Side-chain requirements for a minibinder against a MarR family regulator

The target is a DNA-binding transcriptional regulator of the MarR family from Paenibacillaceae. The site is largely helical and draws on the N-terminal helix, a central segment with an adjoining loop, and the helices near the C-terminus.

Target sequence: MDTEQLSKLIDRYLEASFTVNRRLSALTRDLLPDELTLDQSFALRYLRENGCTTSSELAEVFCVGKSSITAIVTRLSDKKLIERVPDEKDRRVTYLKATSEGERLTRQFDSRLEELLCQYLSHFTDDEAFGFIELYERLAAALVQARERSESEEG

Starting design, a minibinder of 67 residues: GPNYIGMYYELERAQAYLQDLLIRLRDGDEEARRIADENGGPIAVLELAAAVDFAIIVTLYLFFRRR

Computed backbone of the complex, before any changes:
């Protein structure tokens, strides 16, 4: 494959990927309750399933910085979808929990998003789906190998 | 259980890295070519990028399917 053929193939991939990303973002925005973002829905769902938790735990689970979590928590709190509950024994600790309205909204959008994503995945044949799963497994194996090499080189 | 939220954000970061690498390959960046060659060549990078795009959708489906 020459440089020109490669460049055209990369362009085709990028256009397809950007189209899918734009379409997915638009559809998730339309399916989520008013003004909720995907990040906010993740946090709300996590709180429903795990009960009270801290911002530090959310940052750890989301693998993002605390400033990103603070923004999410502030927006959800402003909408009265979560509340802060202080720890009675350690006043430096504040827990977050979903309100009854927050829990109701998570059930609403979970069902709608599951249906949409299932419909998208149904457009692939069994052979195509198997092929993607094989590539996904190669990614997982590569990530495990990279971690093992890093641990060995540090030792 | 699986940390689907963490997986989603890690995959999103991988997607951004791979798409940047592909843009640089298209534009003739010599460092990007070297990186791609060390990782199975430009086609392998494309395949991985597509797999990451698909994995993001699967991860979202699995997260929202679980009730």
């Amino acid at each position: 494959m020459d440089t020109e053929q490669l460049s055209k193939l990369i362009d085709r991939y990028l256009e397809a990927s950007f189209t899918v990303n734009r379409r997915l973002s638009a559809l998730t925005r339309d399916l989520l309750p008013d003004e909720l973002t995907l990040d906010q829905s993740f946090a709300l769902r996590y709180l429903r399933e795990n009960g009270c938790t801290t911002s530090s735990e959310l940052a750890e689970v989301f693998c993002v910085g605390k400033s990103s979590i603070t923004a999410i928590v502030t927006r959800l709190s402003d909408k009265k979808l979560i509340e802060r509950v202080p720890d009675e024994k350690d006043r430096r600790v504040t827990y977050l929990k979903a309100t009854s309205e927050g829990e109701r909204l998570t059930r609403q959008f979970d069902s709608r998003l599951e249906e949409l994503l299932c419909q998208y995945l149904s457009h692939f044949t069994d052979d195509e789906a198997f092929g993607f799963i094989e590539l996904y497994e190669r990614l997982a194996a590569a990530l495990v190998q990279a971690r093992e090499r890093s641990e060995s080189e540090e030792g | 259980g699986p940390n689907y939220i963490g997986m989603y954000y890690e995959l999103e970061r991988a997607q951004a890295y791979l798409q940047d690498l592909l843009i640089r390959l298209r534009d003739g960046d010599e460092e990007a070519r070297r990186i791609a060659d060390e990782n199975g060549g430009p086609i392998a990078v494309l395949e991985l990028a597509a797999a990451v795009d698909f994995a993001i959708i699967v991860t979202l489906y699995l997260f929202f399917r679980r009730r």

Every structure and every effect on binding described here is a computational prediction, not a measurement.

The starting binder engages the site mainly through its first and third helices. Helix 1 begins beside target Phe42 and Phe62 and ends against target Ile10 and Leu14. Helix 3 runs back from the target's N-terminal helix, past target Phe132 and Leu121, to finish near Phe42 again. Each candidate is made from the best design so far, the incumbent, and is compared with it.

The first candidate, I5A/I43G, is far inferior to the starting design by the score. Binder Ile5, early in helix 1, lies against target Phe42, Tyr46, Val61 and Phe62, while binder Ile43 in helix 3 touches target Met1. With both shortened, the binder cannot be placed reliably. Lost hydrophobic packing is a plausible cause, although glycine may also loosen helix 3.

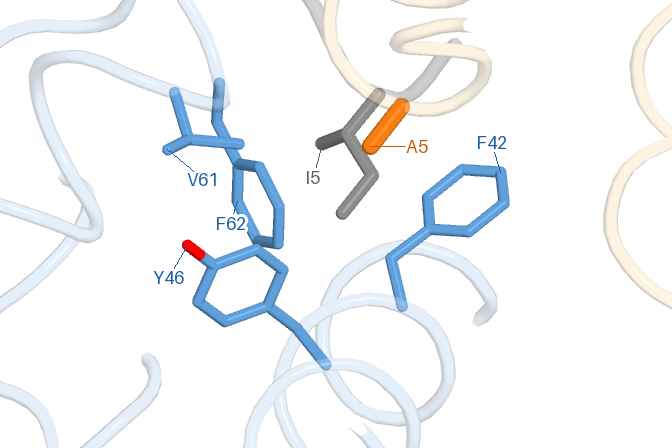
Binder edit I5A beside target Phe42, Tyr46, Val61 and Phe62, with the old side chain gray, the new one orange and target residues blue. In every panel, a dashed line is a polar contact in that particular model; the description keeps to bonds found in a majority of the models.

F63Y leaves computed binding essentially unchanged. Near the end of binder helix 3, either ring rests on target Phe42 and Arg45, and the residue's backbone keeps its hydrogen bond to that arginine. Neighbouring binder Phe64 gains contact with target Glu114, but the added hydroxyl finds no partner. The starting design remains the incumbent.

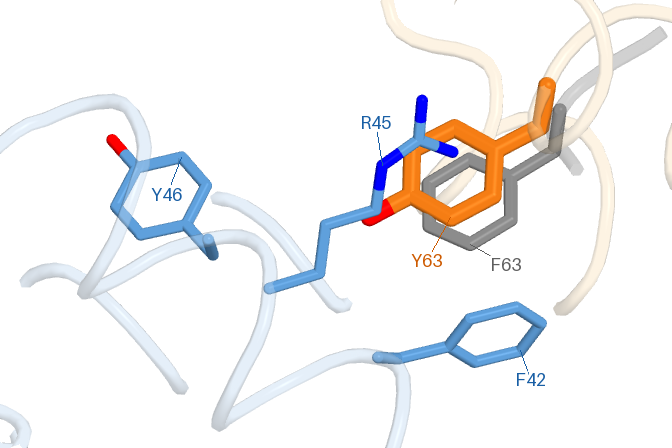
Binder edit F63Y with target Phe42, Arg45 and Tyr46.

With I5S/V58F, predicted binding is much weaker. A small polar serine replaces binder Ile5 at the hydrophobic patch around target Phe42, and a large ring replaces binder Val58, which only grazes target Leu121 from helix 3. No dependable complex emerges. Either edit could be responsible, though a second large loss involving Ile5 suggests that its bulk matters.

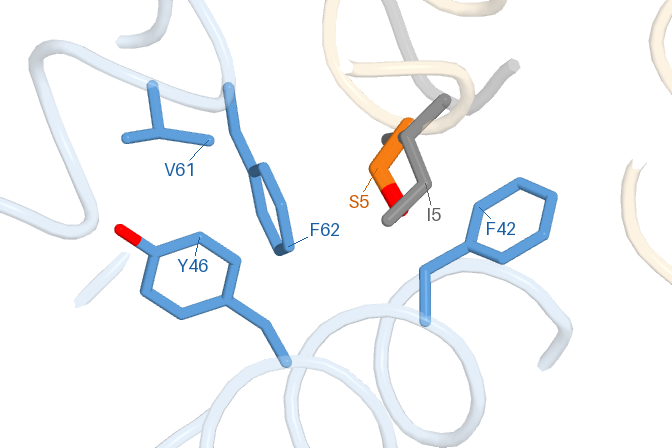
Binder edit I5S among target Phe42, Tyr46, Val61 and Phe62.

L60M/F63Y/R66S is expected to enhance affinity. In helix 3, binder Leu60 contacts target Phe42, whereas the longer, flexible methionine reaches target Leu38 and Leu117. Binder Tyr63 now adds a hydrogen bond to the backbone of target Phe42, and binder Phe64 gains target Arg45 and Glu114. Binder loop residue 66 scarcely meets target Arg45 in either form, although serine removes a positive charge near it. Since F63Y alone is neutral, the benefit appears to need at least one of the other edits. All three enter the incumbent.

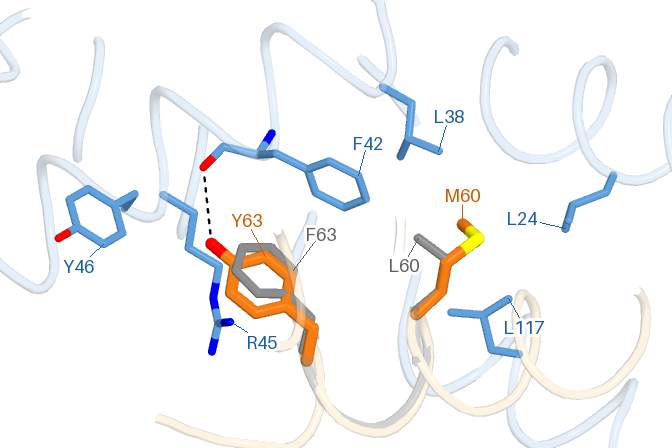
Binder edits L60M and F63Y with target Leu38, Phe42, Arg45 and Leu117.

With I23Y/R26L, both late in helix 1, computed binding goes down. Binder Tyr23 meets target Leu14 just as isoleucine does. Binder Leu26 preserves the arginine's packing against target Ser7 and Ile10, but offers target Asp11 only a nonpolar surface in place of a salt bridge. That lost charge pairing is the likelier explanation, though the edits are not separated.

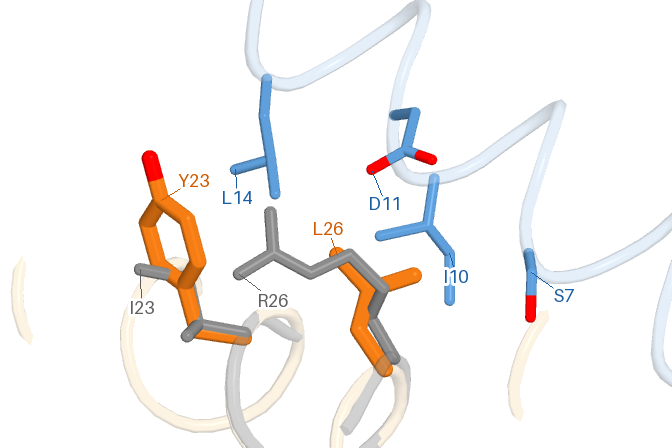
Binder edits I23Y and R26L with target Ser7, Ile10, Asp11 and Leu14.

R65P/S66N is greatly inferior by the score. Binder Arg65, at the end of helix 3, lies against target Glu114; proline hardly reaches it, and binder Asn66 takes up the contact. Binder Ile57 loses target Leu121, binder Tyr61 loses target Glu114, and binder Tyr63 loses its hydrogen bond to target Phe42. These scattered losses suggest that proline, which lacks an amide hydrogen, may distort the helix end.

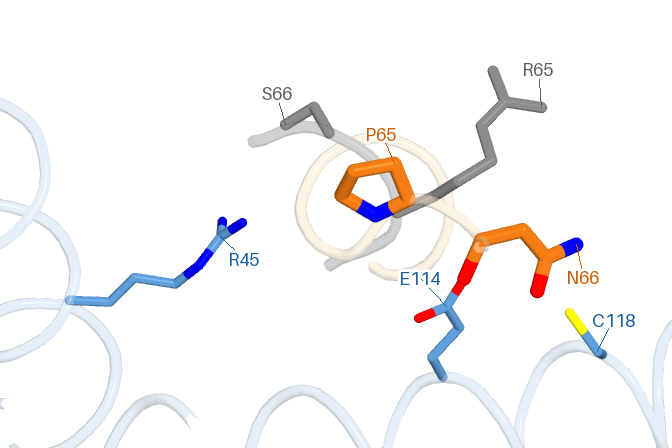
Binder edits R65P and S66N near target Arg45, Glu114 and Cys118.

The single edit Y61F weakens predicted binding. This helix 3 ring still covers target Leu117, Cys118 and Leu121, but without its hydroxyl it no longer meets target Glu114. Binder Phe64 also loses that glutamate, and binder Met60 loses target Leu117. A new salt bridge from binder Arg65 to target Glu114 does not compensate, so the hydroxyl seems to help seat this stretch of helix.

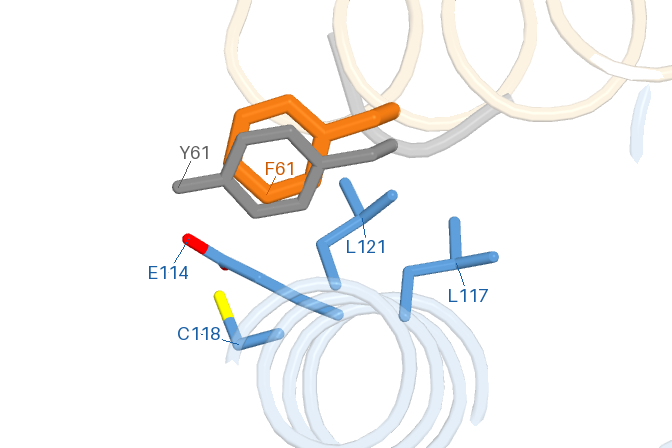
Binder edit Y61F with target Glu114, Leu117, Cys118 and Leu121.

A49I is expected to reduce affinity. Binder Ala49 in helix 3 sits against target Tyr13 and hydrogen bonds to it through the backbone. Isoleucine keeps the packing but loses the bond, and binder Gln19 gives up its hydrogen bonds to target Tyr13 and Ser17. Although binder Gln15 gains a bond to the tyrosine, the branched side chain apparently crowds a closely fitted polar network.

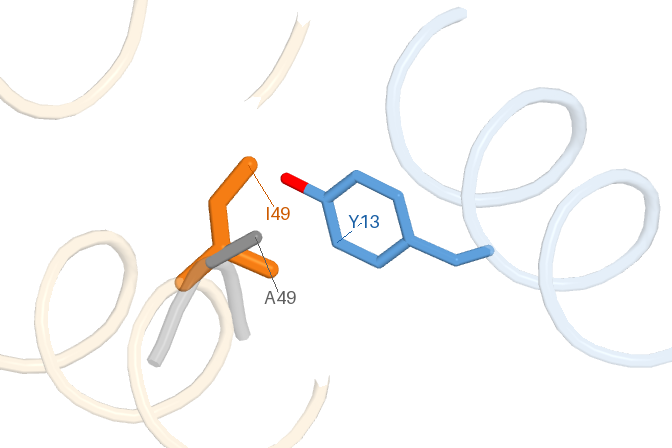
Binder edit A49I beside target Tyr13.

V58M/F64L, a pair of edits in helix 3, is inferior by the score. Binder Met58 lies against target Leu121, which valine hardly reaches. Binder Phe64 contacts target Leu38, Phe42, Arg45, Leu113 and Glu114; the smaller leucine keeps the last two, adds target Asp110 and makes a backbone hydrogen bond to target Arg45, but leaves Leu38 and Phe42. Binder Tyr9 also loses target Phe42. Elsewhere, binder Ala51 gains target Phe132, binder Ile57 gains target Leu24, and binder Arg65 forms a salt bridge with target Glu114. Thinner packing around target Phe42 may outweigh these gains, though neither edit is tested alone.

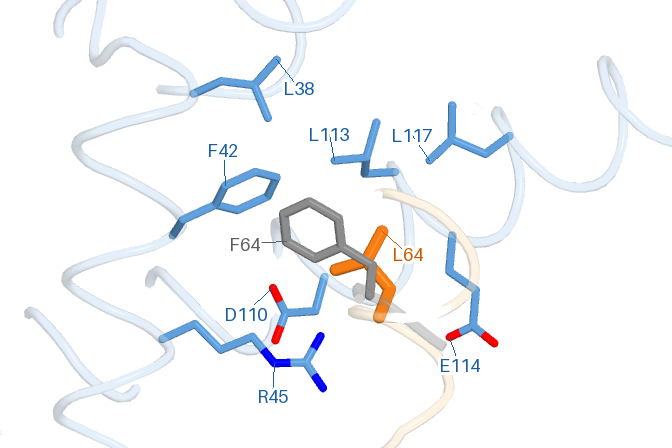
Binder edit F64L among target Leu38, Phe42, Arg45, Asp110, Leu113 and Glu114.

For Q15F/A49I/R65L, computed binding goes down sharply. In the incumbent, binder Gln15 in helix 1 brushes target Ser17 and Asn21, binder Ala49 adjoins target Tyr13, and binder Arg65 meets target Glu114. The candidate's position on the target is too uncertain to assign contacts. A49I is already unfavourable alone, and placing further hydrophobic groups beside polar target residues may compound the cost.

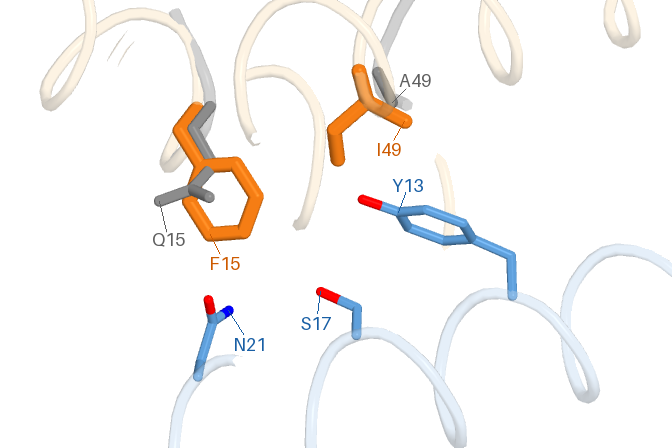
Binder edits Q15F and A49I with target Tyr13, Ser17 and Asn21.

M60K makes predicted binding much weaker. Binder Met60 spans target Leu38 and Leu117, of which lysine retains only the first. Nearby, binder Ile57 shifts from target Leu121 to Leu24, and binder Phe64 trades contact with target Glu114 for a backbone hydrogen bond to target Arg45. Lysine is also long and flexible, so the penalty probably comes from placing a charge among leucines.

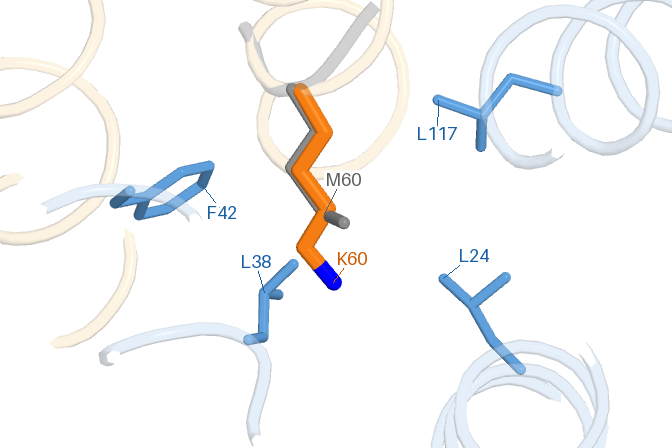
Binder edit M60K with target Leu24, Leu38, Phe42 and Leu117.

I43E is superior by the score and joins the incumbent. At the start of binder helix 3, glutamate touches target Met1 as isoleucine does. The only other difference is that the distant binder Arg67 no longer sits near the like-charged target Arg48, so the local contacts do not explain the gain. Glutamate is generally favourable near the N-terminus of a helix, which may contribute.

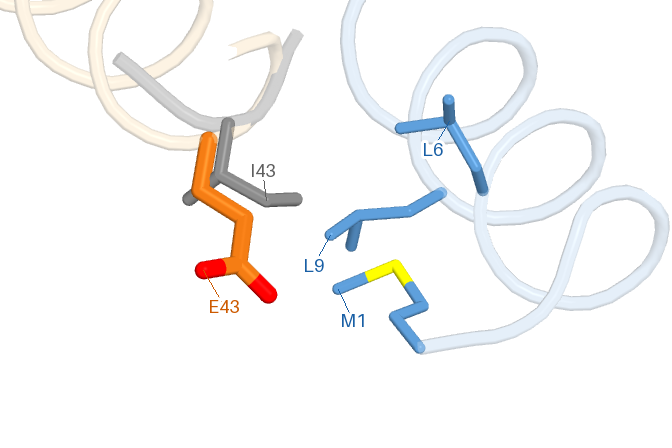
Binder edit I43E with target Met1, Leu6 and Leu9.

A49I/I57Y is expected to reduce affinity greatly. Both edits enlarge residues of binder helix 3: Ala49, facing target Tyr13, and Ile57, which now lies on target Tyr120 and Leu121. No trustworthy bound arrangement is obtained. The loss is larger than that from A49I alone in the earlier incumbent, suggesting that tyrosine also fits poorly at position 57.

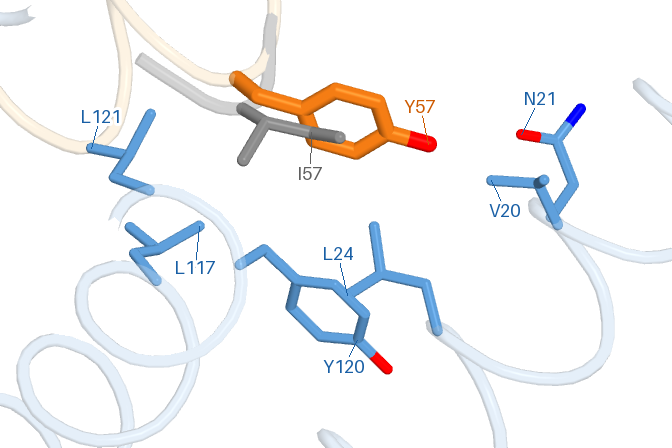
Binder edit I57Y among target Val20, Leu24, Leu117, Tyr120 and Leu121.

Q19K/L22F, in helix 1, is far inferior by the score. Binder Gln19 hydrogen bonds to target Tyr13 and Ser17 and lies against target Tyr13 and Leu14; lysine, whose side chain can donate but not accept hydrogen bonds, keeps only the bond to the serine. Binder Phe22 adds target Leu14 to the leucine's contacts with target Ile10 and Tyr13, while binder Arg26 loses target Ser7 and Ile10. A broken polar network and crowding by the ring are both plausible causes.

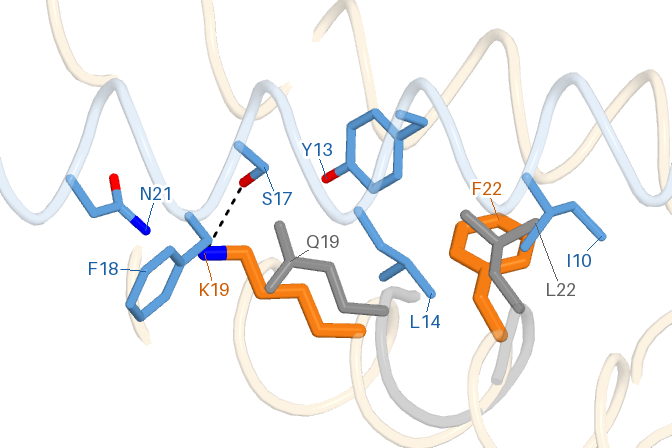
Binder edits Q19K and L22F with target Ile10, Tyr13, Leu14 and Ser17.

With A51Y, predicted binding is about the same, and the edit is not retained. Tyrosine at this helix 3 position contacts target Leu135, as alanine does. Binder Met7 gains target Tyr136, and binder Ala55 and Val58 gain target Phe132. The position evidently has room for a ring, but additional contacts need not bring a benefit.

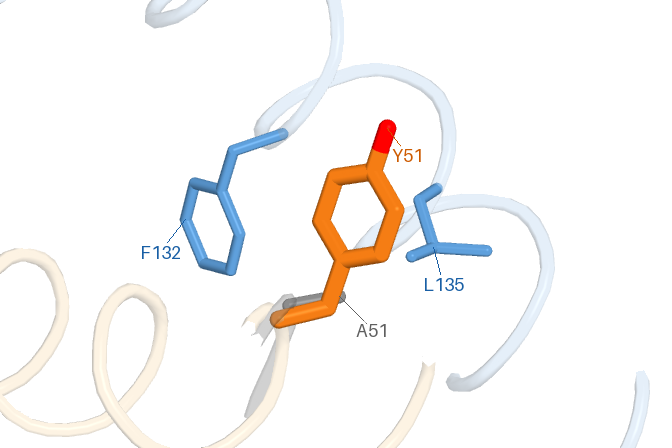
Binder edit A51Y beside target Phe132 and Leu135.

With L25I/V58H, computed binding goes up, and both edits are carried forward. In helix 1, binder Ile25 settles against target Ile10, which leucine only skims. Binder Val58 by now rests on target Leu121, whereas histidine makes marginal contact with target Leu121 and Ile133. Meanwhile binder Ala51 gains target Phe132 and binder Phe54 gains target Ile133. The advantage could arise from a closer fit of either helix.

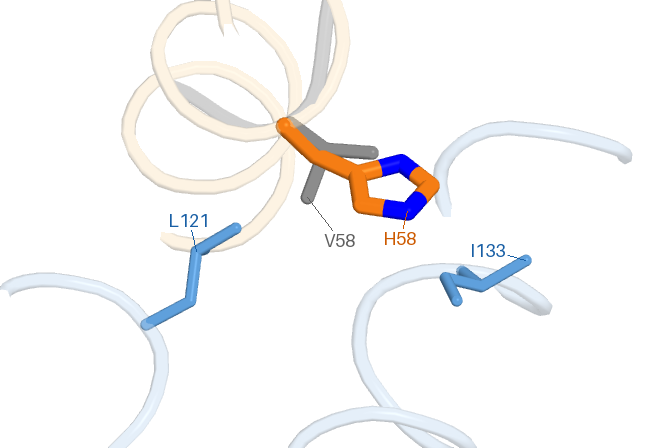
Binder edit V58H with target Leu121 and Ile133.

E47R/H58V/M60L gives much weaker predicted binding. In helix 3, binder Glu47 is marginally in reach of target Leu135, and arginine finds no stable partner. The restored binder Val58 just grazes target Leu121, while binder Leu60 keeps the methionine's partners and adds target Phe42. Binder Ala51 loses target Phe132, and binder Phe54 loses target Ala129 and Ile133. This is consistent with His58 indirectly supporting that packing, but no edit is isolated.

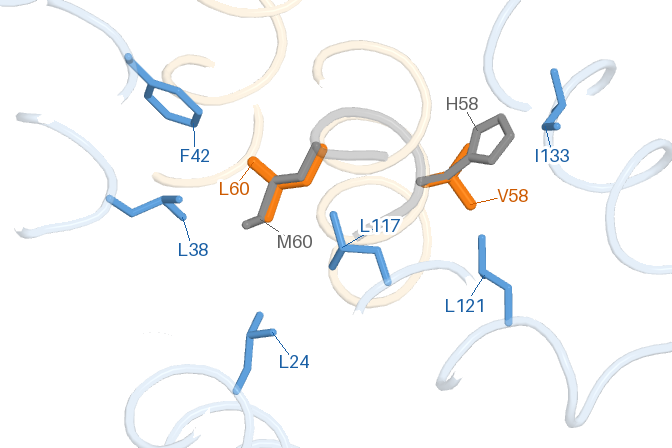
Binder edits H58V and M60L with target Leu38, Phe42, Leu117, Leu121 and Ile133.

L11K/I57A/F64H sends computed binding steeply down. Binder Leu11 in helix 1 contacts target Tyr136, binder Ile57 contacts target Leu24, Tyr120 and Leu121, and binder Phe64 nestles among target Leu38, Phe42, Arg45, Phe109, Leu113 and Glu114. The edited binder has no well-defined placement. Each edit removes hydrophobic surface from the interface, which probably accounts for the loss, in unknown shares.

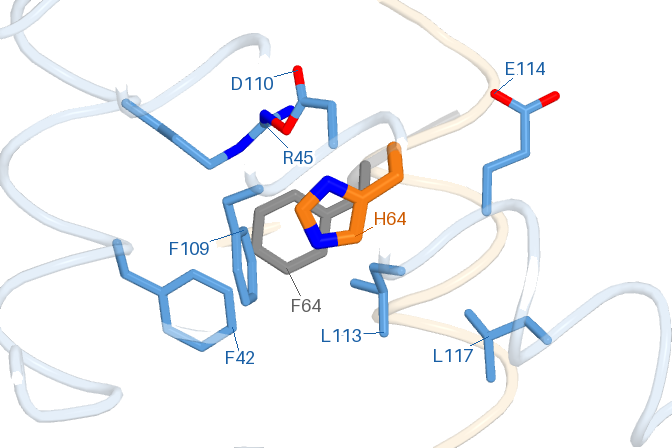
Binder edit F64H among target Phe42, Arg45, Phe109, Leu113 and Glu114.

The best design overall carries L25I/I43E/V58H/L60M/F63Y/R66S. It is far superior to the starting design by the score, and its interface is predicted with confidence.

Final sequence: GPNYIGMYYELERAQAYLQDLLIRIRDGDEEARRIADENGGPEAVLELAAAVDFAIIHTMYLYFRSR

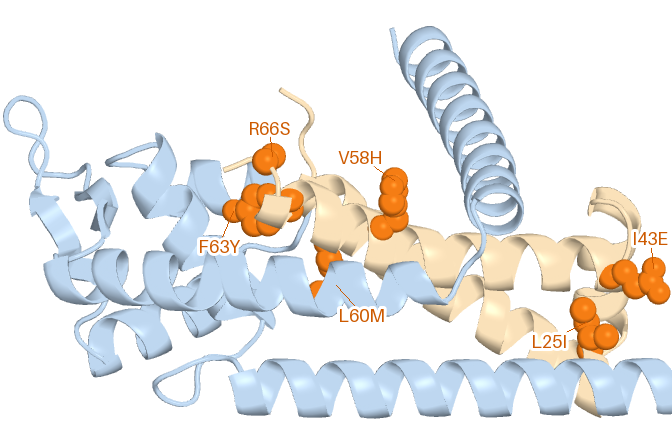
The whole final complex, with the target pale blue, the binder pale orange and the side chains that differ from the start as orange spheres.

The predictions favour a binder that covers the target's hydrophobic patches with closely matched side chains. Around target Phe42, this means an aliphatic residue such as isoleucine at binder position 5 and aromatic rings at 8, 9, 63 and 64. Along target Leu117, Leu121 and Phe132, it means binder Phe54, Ile57, an uncharged Met60, and Tyr61 with its hydroxyl. At the target's N-terminal helix, the preferred arrangement keeps binder Ala49 small, lets binder Gln19 and Asp53 hydrogen bond to target Tyr13 and Ser17, and pairs binder Arg26 with target Asp11. Binder positions 8, 9, 53 and 54 are never edited, so their roles rest on modelled contacts alone.

At the binder's margins, the predictions favour Glu43 individually and Ile25 with His58 as a pair. They disfavour a positive charge at position 60 and added bulk at 49, and, on the less direct evidence of combined edits, smaller residues at 5 or 64, a large change of size at 57, and proline at the end of helix 3.